The starting design is a nanobody of 116 residues that sits with all three of its CDR loops against the DNA repair protein RecO from Bacillaceae, or possibly a single domain of it. Every structure and outcome described here is a computational prediction, not a measurement.

Target sequence: DPDILMNIYEMKMLNVLGLHPILNQCSVCGSTDGLFSFSIREGGFICHRCIGKDPYHYKLSPSSVKLLRLFYYFDLARLGNISVKQETKEELKQVITAYYEEYSGLYLKTKKFLQSMEKFRNQI

Starting nanobody: QVQLQESGGGLVQAGGSLRLSCVASGRPFHLYIMVWFRQAPGKERKFVAAILGILTEYAESVKGRFTISRDNAKNTVHLQMNSLKPEDTAVYYCHSKRKITGESYWGKGTQVTVSS

Backbone model:
């Protein structure tokens, strides 16, 4: 499945980039039990007791929680064929996309913005 | 929410070195862009260097002389400044920004003075 292969690649690339999501526990309280959502702001999973910390959290099915961990932690060569429901694919896509948008490329644009401000000041 | 504290500034002769540190309070530190700016007397703040994950960027004026690095275990970013010149004299500020909230965080700055 090309969509799932892309999600696996994207999760593995986060480790290469040093943008490690918190997937082994709640990002706020450290709990390993409960129902988990994803908080972009907190950088990882957030449990049902802590969801008030991020009103924009992404709700996740238990399947999505398991797949994010599987894709991030486990060797691709040891993963068998994976069949994923469409709604789970949508949850994975939303979270991975939002994580990359927040953390992967913003700062190069911000650097160019600051350099553009310097050019503007010099022309006045 | 996030507090940044710089240290390591001082007086050094031209050609010398200094190592600046910025300690951050807040989580998740490893996901913050950490940026150094500097401000000479009577001038605007100018970009010096940035680090995000493994990615680094430098102002052209400091490439090859300054190195930014981070120690996520200690919530610290460093700026190693070598081959210092009098024109590097400035207050150096540590900065971070969050896209999702628009929040911007600045330290109080640390003075670097390079004498001839």
């Amino acid at each position: 499945d090309p969509d799932i292969l892309m999600n696996i690649y994207e999760m593995k690339m986060l480790n290469v980039l040093g943008l490690h999501p918190i997937l082994n526990q709640c990002s706020v309280c450290g709990s390993t039990d409960g129902l988990f959502s994803f908080s972009i702001r907190e950088g990882g999973f957030i449990c049902h007791r802590c969801i008030g910390k991020d009103p924009y959290h992404y709700k996740l099915s238990p399947s999505s929680v398991k797949l994010l961990r599987l894709f991030y932690y486990f060797d691709l060569a040891r993963l068998g064929n994976i069949s994923v429901k469409q709604e789970t694919k949508e949850e994975l896509k939303q979270v991975i996309t939002a994580y990359y948008e927040e953390y992967s490329g913003l700062y190069l644009k911000t650097k160019k913005f600051l350099q553009s401000m310097e050019k503007f000041r010099n022309q006045i | 929410q996030v507090q940044l504290q710089e240290s390591g500034g001082g007086l050094v002769q031209a050609g010398g070195s200094l190592r600046l540190s910025c300690v951050a309070s807040g989580r998740p530190f490893h996901l913050y862009i950490m940026v150094w700016f500097r401000q000479a007397p009577g001038k605007e703040r100018k970009f010096v260097a940035a680090i995000l994950g493994i990615l680094t960027e430098y102002a052209e004026s400091v490439k090859g002389r300054f190195t930014i690095s981070r120690d996520n275990a200690k919530n610290t970013v460093h700026l190693q400044m070598n081959s210092l010149k009098p024109e590097d004299t400035a207050v150096y500020y540590c900065h971070s920004k969050r896209k999702i909230t628009g929040e911007s965080y600045w330290g109080k700055g640390t003075q670097v003075t390079v004498s001839s």

Residues are numbered sequentially along each chain, not by an antibody scheme.

In CDR1, Arg27 forms a salt bridge with the target's Glu42, and Pro28 rests on the same residue. His30 lies against the target's His20 and hydrogen bonds to its backbone. Leu31 nestles among the target's Leu19, Gly43, Tyr99 and Tyr103, while Ile33 meets target Tyr107. In CDR2, Leu52 touches the target's Leu19 and Tyr107, and Ile54 leans on target Leu17, with a hydrogen bond joining their backbones.

CDR3 gathers around the target's Glu102. Arg98 forms a salt bridge with it and hydrogen bonds to target Tyr103 and the backbone of target Arg41. Lys99 and Ile100 each press against Glu102 and bond to it through their backbones. Lys99 also hydrogen bonds to the backbone of target Glu101, and Ile100 touches target Ile40 and Arg41.

Each mutant is built on the incumbent, the best design so far, and compared with it. All edits are to the nanobody.

## Mutant 1: L31Y

With L31Y in CDR1, the modelled interface deteriorates sharply. Leucine fits among the target's Leu19, Gly43, Tyr99 and Tyr103, whereas the tyrosine mutant has no reliable placement on the target. A rigid ring with a polar tip may be the wrong shape for this largely hydrophobic site. The starting design remains the incumbent.

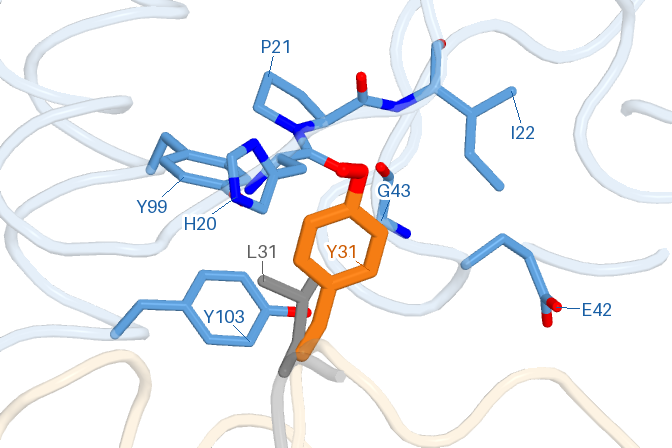
L31Y beside the target's Gly43, Tyr99 and Tyr103, with the old side chain in gray, the new one in orange and target residues in blue. In every panel, a dashed line is a polar contact in that particular model; the text follows the consensus of the predictions, so the two can differ.

## Mutant 2: L52F

L52F, in CDR2, also makes the modelled interface much worse and is dropped. Leu52 lies against the target's Leu19 and Tyr107, but with phenylalanine the prediction cannot settle on a binding mode. Both side chains are hydrophobic, so the ring's bulk or flatness is the likelier problem.

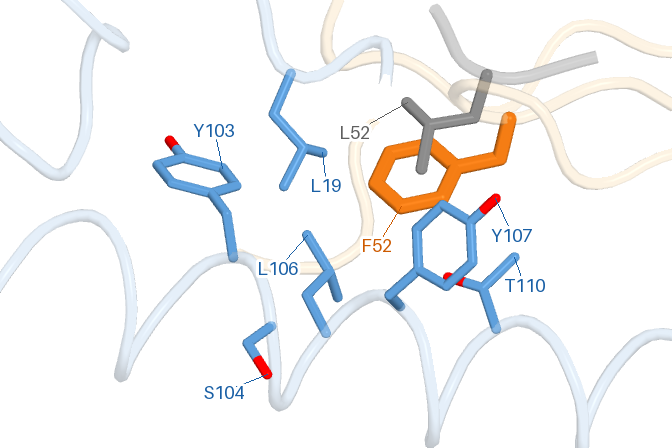
L52F with the target's Leu19, Tyr103, Ser104 and Tyr107.

## Mutant 3: I100K

The modelled interface deteriorates with I100K in CDR3. Lysine keeps the backbone hydrogen bond to the target's Glu102 but loses isoleucine's packing against Ile40, Arg41 and Glu102. The nanobody shifts, and its Arg27 loses the salt bridge to target Glu42. Despite the nearby glutamate, nonpolar packing seems more useful here than a positive charge. Ile100 stays.

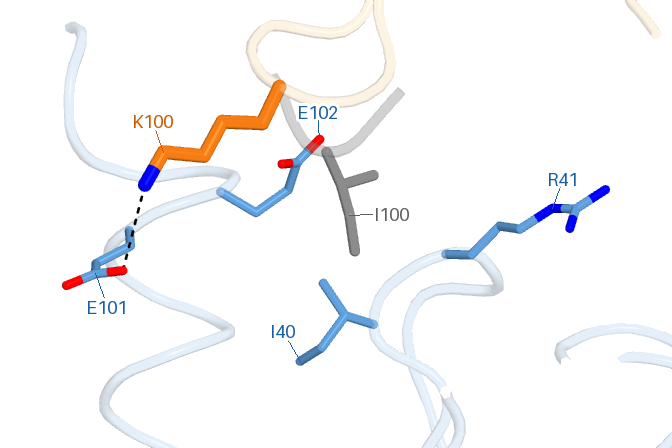
I100K near the target's Ile40, Arg41, Glu101 and Glu102.

## Mutant 4: R27N and R98E

Combining R27N in CDR1 with R98E in CDR3 brings a large deterioration of the modelled interface. The arginines pair with the target's Glu42 and Glu102 respectively, and without them no dependable complex emerges. Glutamate at 98 would plausibly repel Glu102, but the two edits cannot be judged separately. Neither is kept.

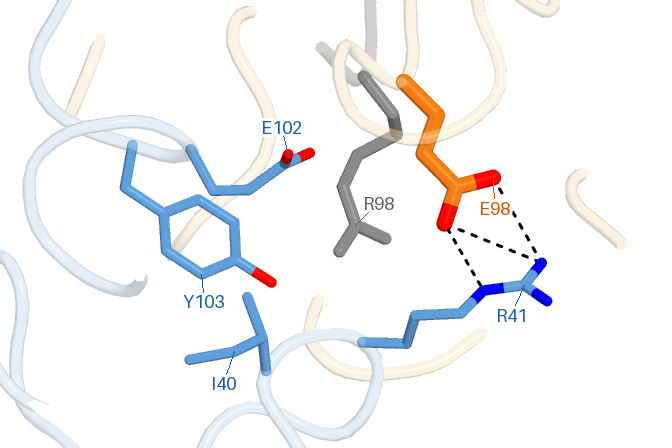
R98E with the target's Ile40, Arg41, Glu102 and Tyr103.

## Mutant 5: K99L

K99L in CDR3 leaves the modelled interface far poorer, and is discarded. Lys99 lies along the target's Glu102 and hydrogen bonds to both it and the backbone of Glu101. The leucine mutant cannot be placed with confidence. A long, flexible, positive side chain probably suits this acidic stretch of helix better than a branched hydrocarbon.

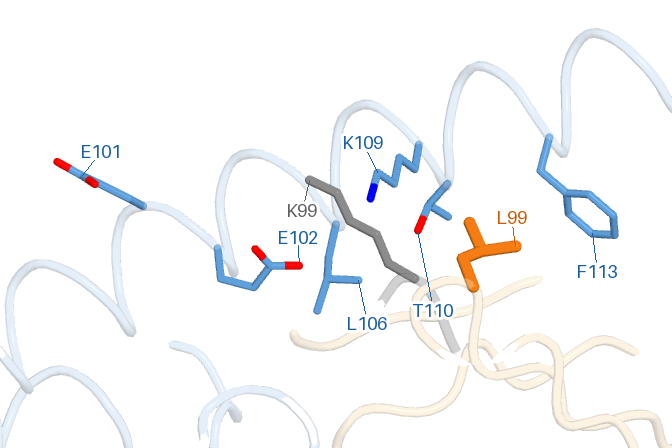
K99L near the target's Glu101, Glu102, Leu106 and Lys109.

## Mutant 6: P28I

With P28I in CDR1, the modelled interface improves. Isoleucine rests on the target's Glu42 just as proline does, but the nanobody shifts and its Ile33 leaves target Tyr107. These contacts do not explain the gain, though removing proline's backbone constraint may let the loop settle more comfortably. This mutant becomes the incumbent.

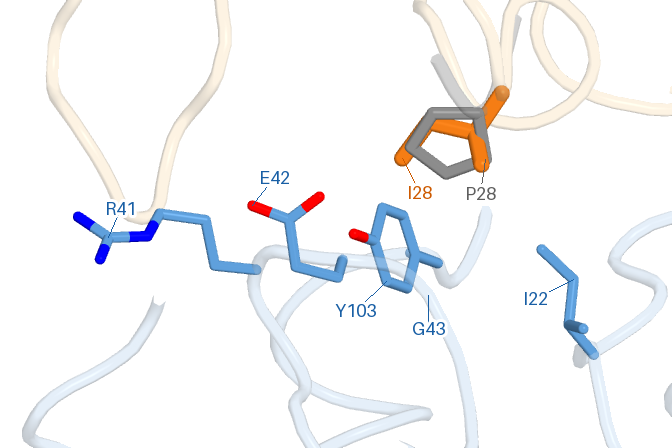
P28I beside the target's Arg41, Glu42 and Gly43.

## Mutant 7: T56R

T56R in CDR2 leaves the modelled interface about level. In the incumbent, the backbone of Thr56 hydrogen bonds to the target's Lys109, while arginine finds no lasting partner. That bond therefore seems to contribute little. With nothing gained, Thr56 stays.

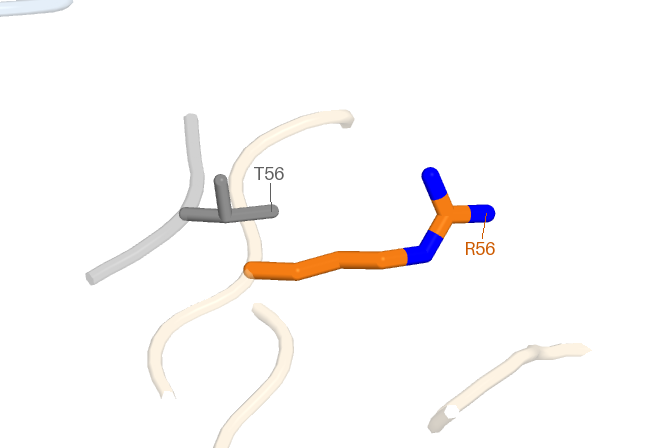
T56R, with no target residue close enough to be drawn.

## Mutant 8: L52I

The modelled interface improves with L52I in CDR2. Leucine now touches only the target's Leu19, and isoleucine instead sits against Ser104 and Gly105. As the nanobody shifts, Lys99 loses its bond to target Glu101 and Ile100 leaves target Arg41.

Isoleucine is leucine's size but branches closer to the backbone. Together with the phenylalanine result, this suggests that a compact side chain fits best against these small target residues. L52I joins P28I in the incumbent.

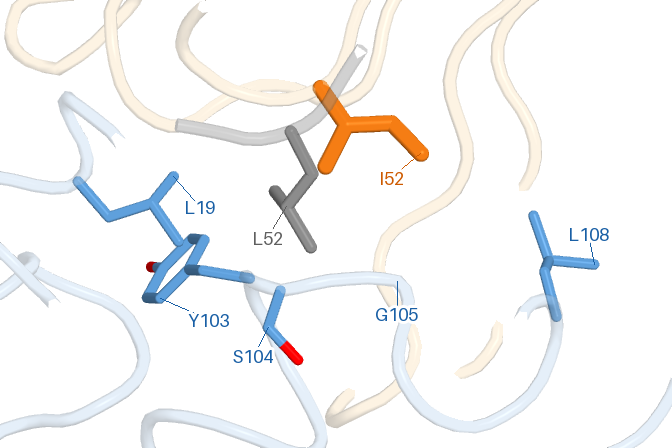
L52I with the target's Leu19, Ser104 and Gly105.

## Mutant 9: Y58F

Y58F, also in CDR2, makes no appreciable difference to the modelled interface. Neither ring has a persistent contact with the target, so removing the hydroxyl apparently disturbs nothing. The incumbent keeps Tyr58.

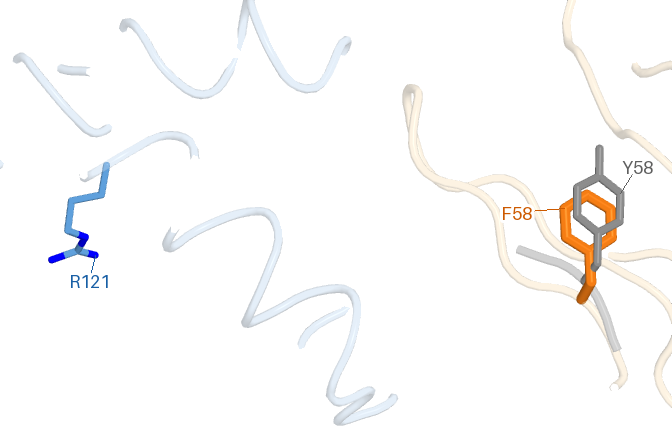
Y58F and the target's Arg121.

## Mutant 10: L31I

Under L31I in CDR1, the modelled interface deteriorates severely. The incumbent's Leu31 contacts the target's Leu19, Tyr99 and Tyr103, while the isoleucine mutant has no trustworthy position. The swap that helps at 52 is rejected here. Since size and hydrophobicity hardly change, this site appears to be selective for shape.

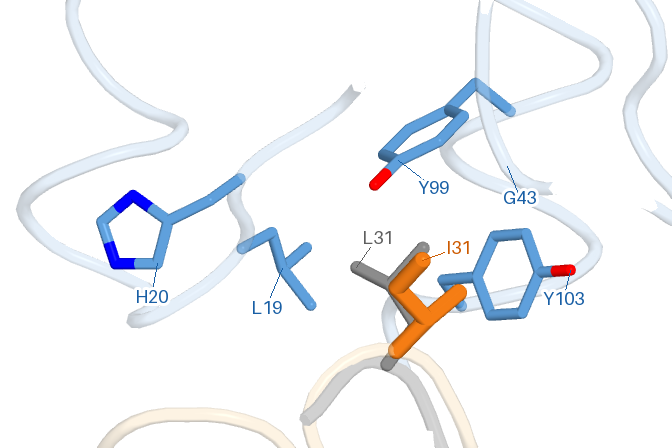
L31I among the target's Leu19, Tyr99 and Tyr103.

## Mutant 11: K99L

K99L returns, now alongside Ile28 and Ile52, and the modelled interface again deteriorates greatly. Lys99 still bonds through its backbone to the target's Glu102, and with leucine the placement again becomes uncertain. Lysine's bond to target Glu101 is already gone, so that bond cannot be the whole explanation. Charge or flexibility may be what matters, and Lys99 is retained.

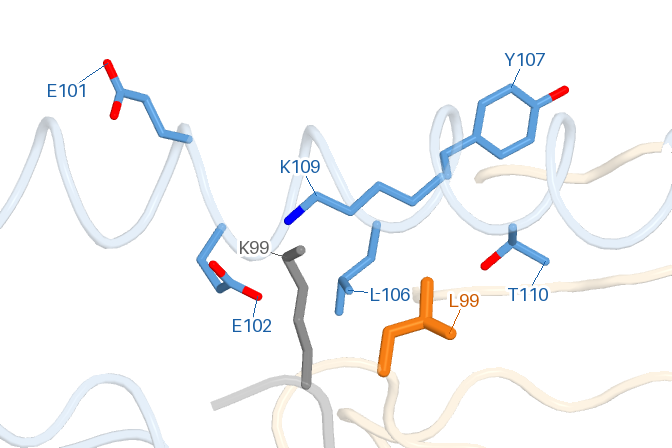
K99L with the target's Glu101, Glu102 and Tyr107.

## Mutant 12: L31S and R98T

L31S in CDR1 and R98T in CDR3 together cause a steep decline in the modelled interface, and no convincing complex forms. Serine offers little to fill Leu31's place among the target's Leu19, Tyr99 and Tyr103. Threonine has neither the charge nor the reach of Arg98, which engages target Arg41, Glu102 and Tyr103. Either loss could be responsible, and both edits are dropped.

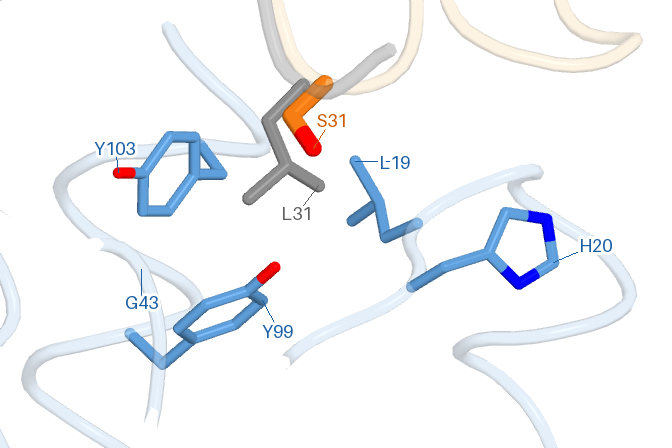
L31S beside the target's Leu19, Tyr99 and Tyr103.

## Mutant 13: A50V and I54R

Pairing A50V with I54R in CDR2 improves the modelled interface. Position 50 has no sustained target contact as alanine or valine. Arg54 preserves isoleucine's packing and backbone bond with the target's Leu17, extends over Gly18, and adds a hydrogen bond to the backbone of Val16.

Val16 lies near the end of a helix, where exposed carbonyls make good partners for arginine. That is a plausible source of the gain, but valine could help indirectly and neither edit is tested alone. Both enter the incumbent.

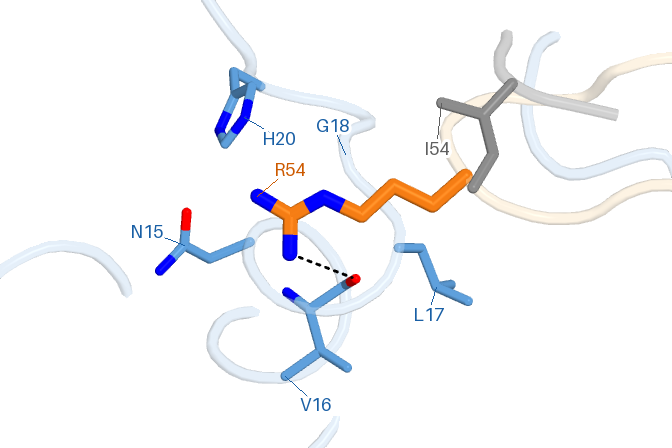
I54R next to the target's Val16, Leu17 and Gly18.

## Mutant 14: L55I

The modelled interface holds steady with L55I in CDR2. Leucine rests on the target's Leu17, and isoleucine keeps that contact while also reaching Lys112 and Phe113. Touching more residues does not necessarily mean fitting better, and Leu55 stays.

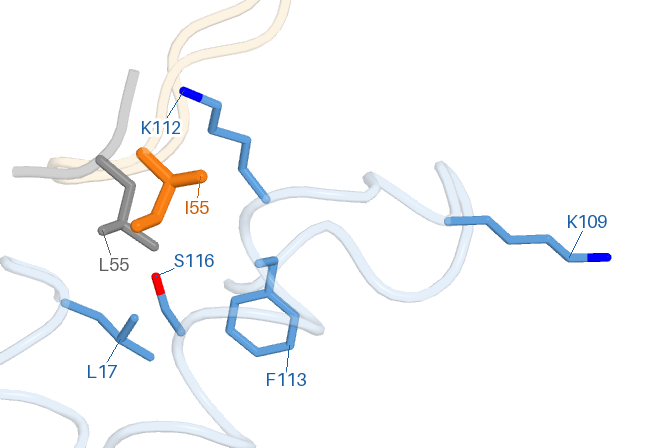
L55I with the target's Leu17, Lys112 and Phe113.

## Mutant 15: I100P

I100P in CDR3 makes the modelled interface deteriorate. Isoleucine's packing on the target's Ile40 and Glu102 disappears, as does its backbone bond to Glu102. Proline meets target Tyr107 instead, and the nanobody's Lys99 loses its own contact with that ring. Proline restricts the backbone and has no amide hydrogen to donate, but lysine keeps the bond and still does worse, so the lost packing probably matters too. The edit is discarded.

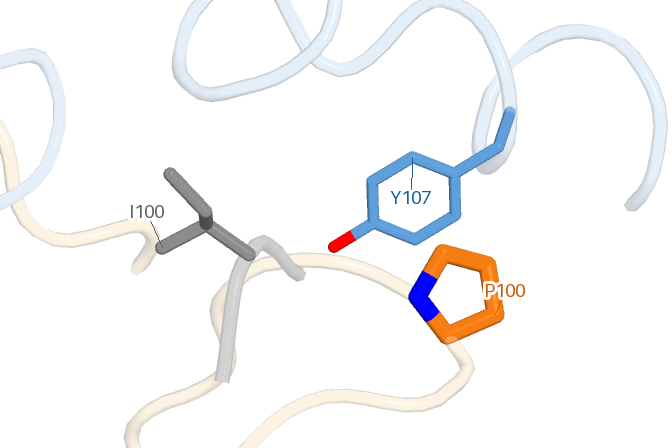
I100P near the target's Tyr107, with the old nanobody laid onto the new pose.

## Mutant 16: I28L and L31I

With I28L and L31I together in CDR1, the modelled interface is far worse. Leu28 keeps the contact with the target's Glu42 and adds Gly43. Ile31 still touches target Leu19 and Tyr103 but misses Tyr99. L31I is very damaging alone in an earlier incumbent, making it the likelier cause, while the effect of I28L remains unknown. Neither is carried forward.

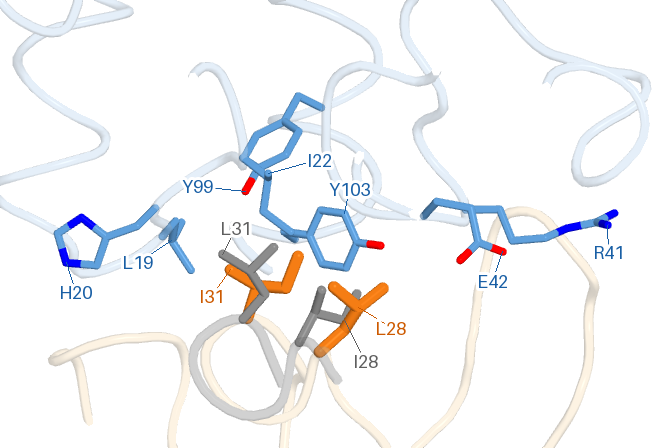
L31I and I28L with the target's Leu19, Glu42, Tyr99 and Tyr103.

## Mutant 17: L31P

A large deterioration of the modelled interface follows L31P in CDR1. Leucine's seat among the target's Leu19, Tyr99 and Tyr103 gives way to an unresolved binding mode. Proline probably cannot reach as far into the site, and it may also bend the loop. The incumbent is unchanged.

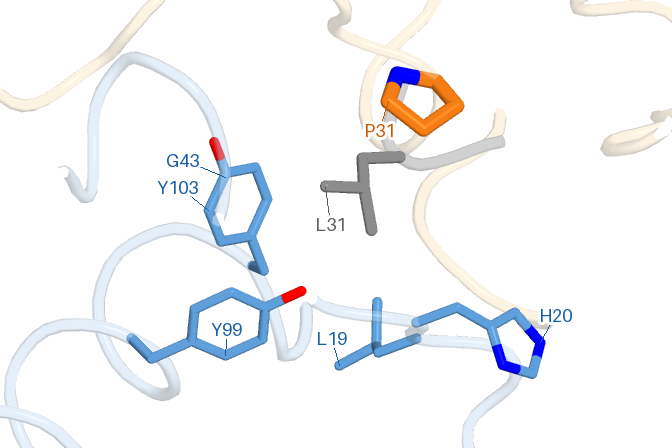
L31P among the target's Leu19, Tyr99 and Tyr103.

## Mutant 18: L31V

L31V in CDR1 sets the modelled interface back a long way and is rejected. The shorter valine keeps only the target's Tyr103, losing Leu19 and Tyr99. As the nanobody shifts, its Ile33, Phe37 and Arg45 gain contacts with target Ile124, Met117 and Phe120 respectively. Meanwhile Ile52 leaves target Ser104, Leu55 leaves target Leu17, and Arg98 loses its salt bridge to target Glu102. Leucine's reach and shape seem to hold the wider interface in register.

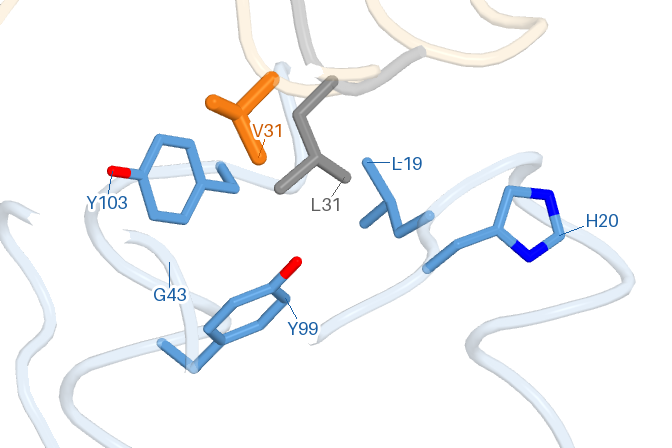
L31V with the target's Leu19, Tyr99 and Tyr103.

## Mutant 19: L55V

After L55V in CDR2, the modelled interface is essentially unchanged. Leucine lies against the target's Leu17, whereas valine only grazes it. As with isoleucine, altering the packing here seems to matter little. Leu55 remains.

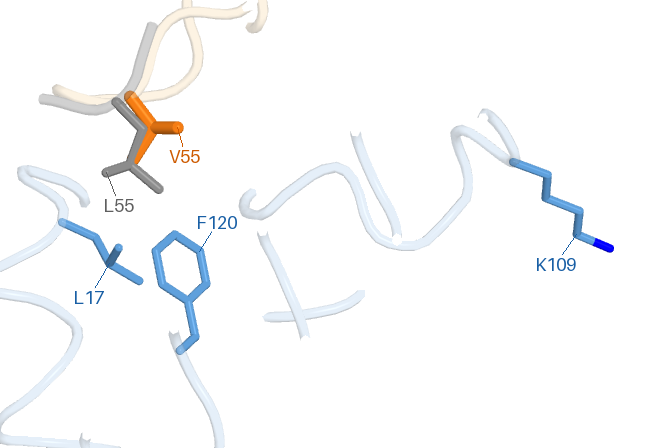
L55V near the target's Leu17, Lys109 and Phe120.

## The resulting design

The best design overall is mutant 13, carrying P28I, A50V, L52I and I54R. Its modelled interface is confidently predicted and far better than that of the starting design.

Final nanobody: QVQLQESGGGLVQAGGSLRLSCVASGRIFHLYIMVWFRQAPGKERKFVAVIIGRLTEYAESVKGRFTISRDNAKNTVHLQMNSLKPEDTAVYYCHSKRKITGESYWGKGTQVTVSS

In this complex, Arg27 hydrogen bonds to the backbone of target Ser27 instead of pairing with Glu42, and Ile33 again meets target Tyr107. The framework also takes part, with Phe37 against target Phe120 and Phe47 against target Met117.

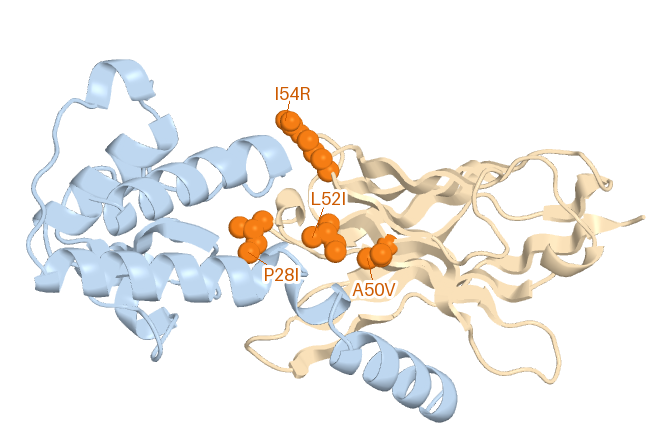
The whole final complex, with the target in pale blue, the nanobody in pale orange and the side chains that differ from the start as orange spheres.

## What this target wants from a binder

The predictions favor leucine at nanobody position 31, seated among the target's Leu19, Tyr99 and Tyr103. Larger, smaller and differently branched replacements all fare far worse.

Around the target's Glu102, they favor the original CDR3: Arg98 for its salt bridge and hydrogen bonds, a long, positive lysine at 99, and a hydrophobic isoleucine at 100 that packs against target Ile40. The case for Arg98 is less direct, because it is only ever replaced alongside another edit.

Elsewhere, they favor isoleucine over proline at 28, against target Glu42, and a compact, branched isoleucine at 52, against target Ser104 and Gly105. Arginine at 54, bonding to the target backbone at Val16 and Leu17, is favored in combination with Val50. Positions 55, 56 and 58 tolerate the substitutions tried without benefiting from them.

The changes to avoid, according to the predictions, are replacing Leu31, putting an aromatic ring at 52, removing the positive charges facing the target's Glu102, and placing lysine or proline at 100.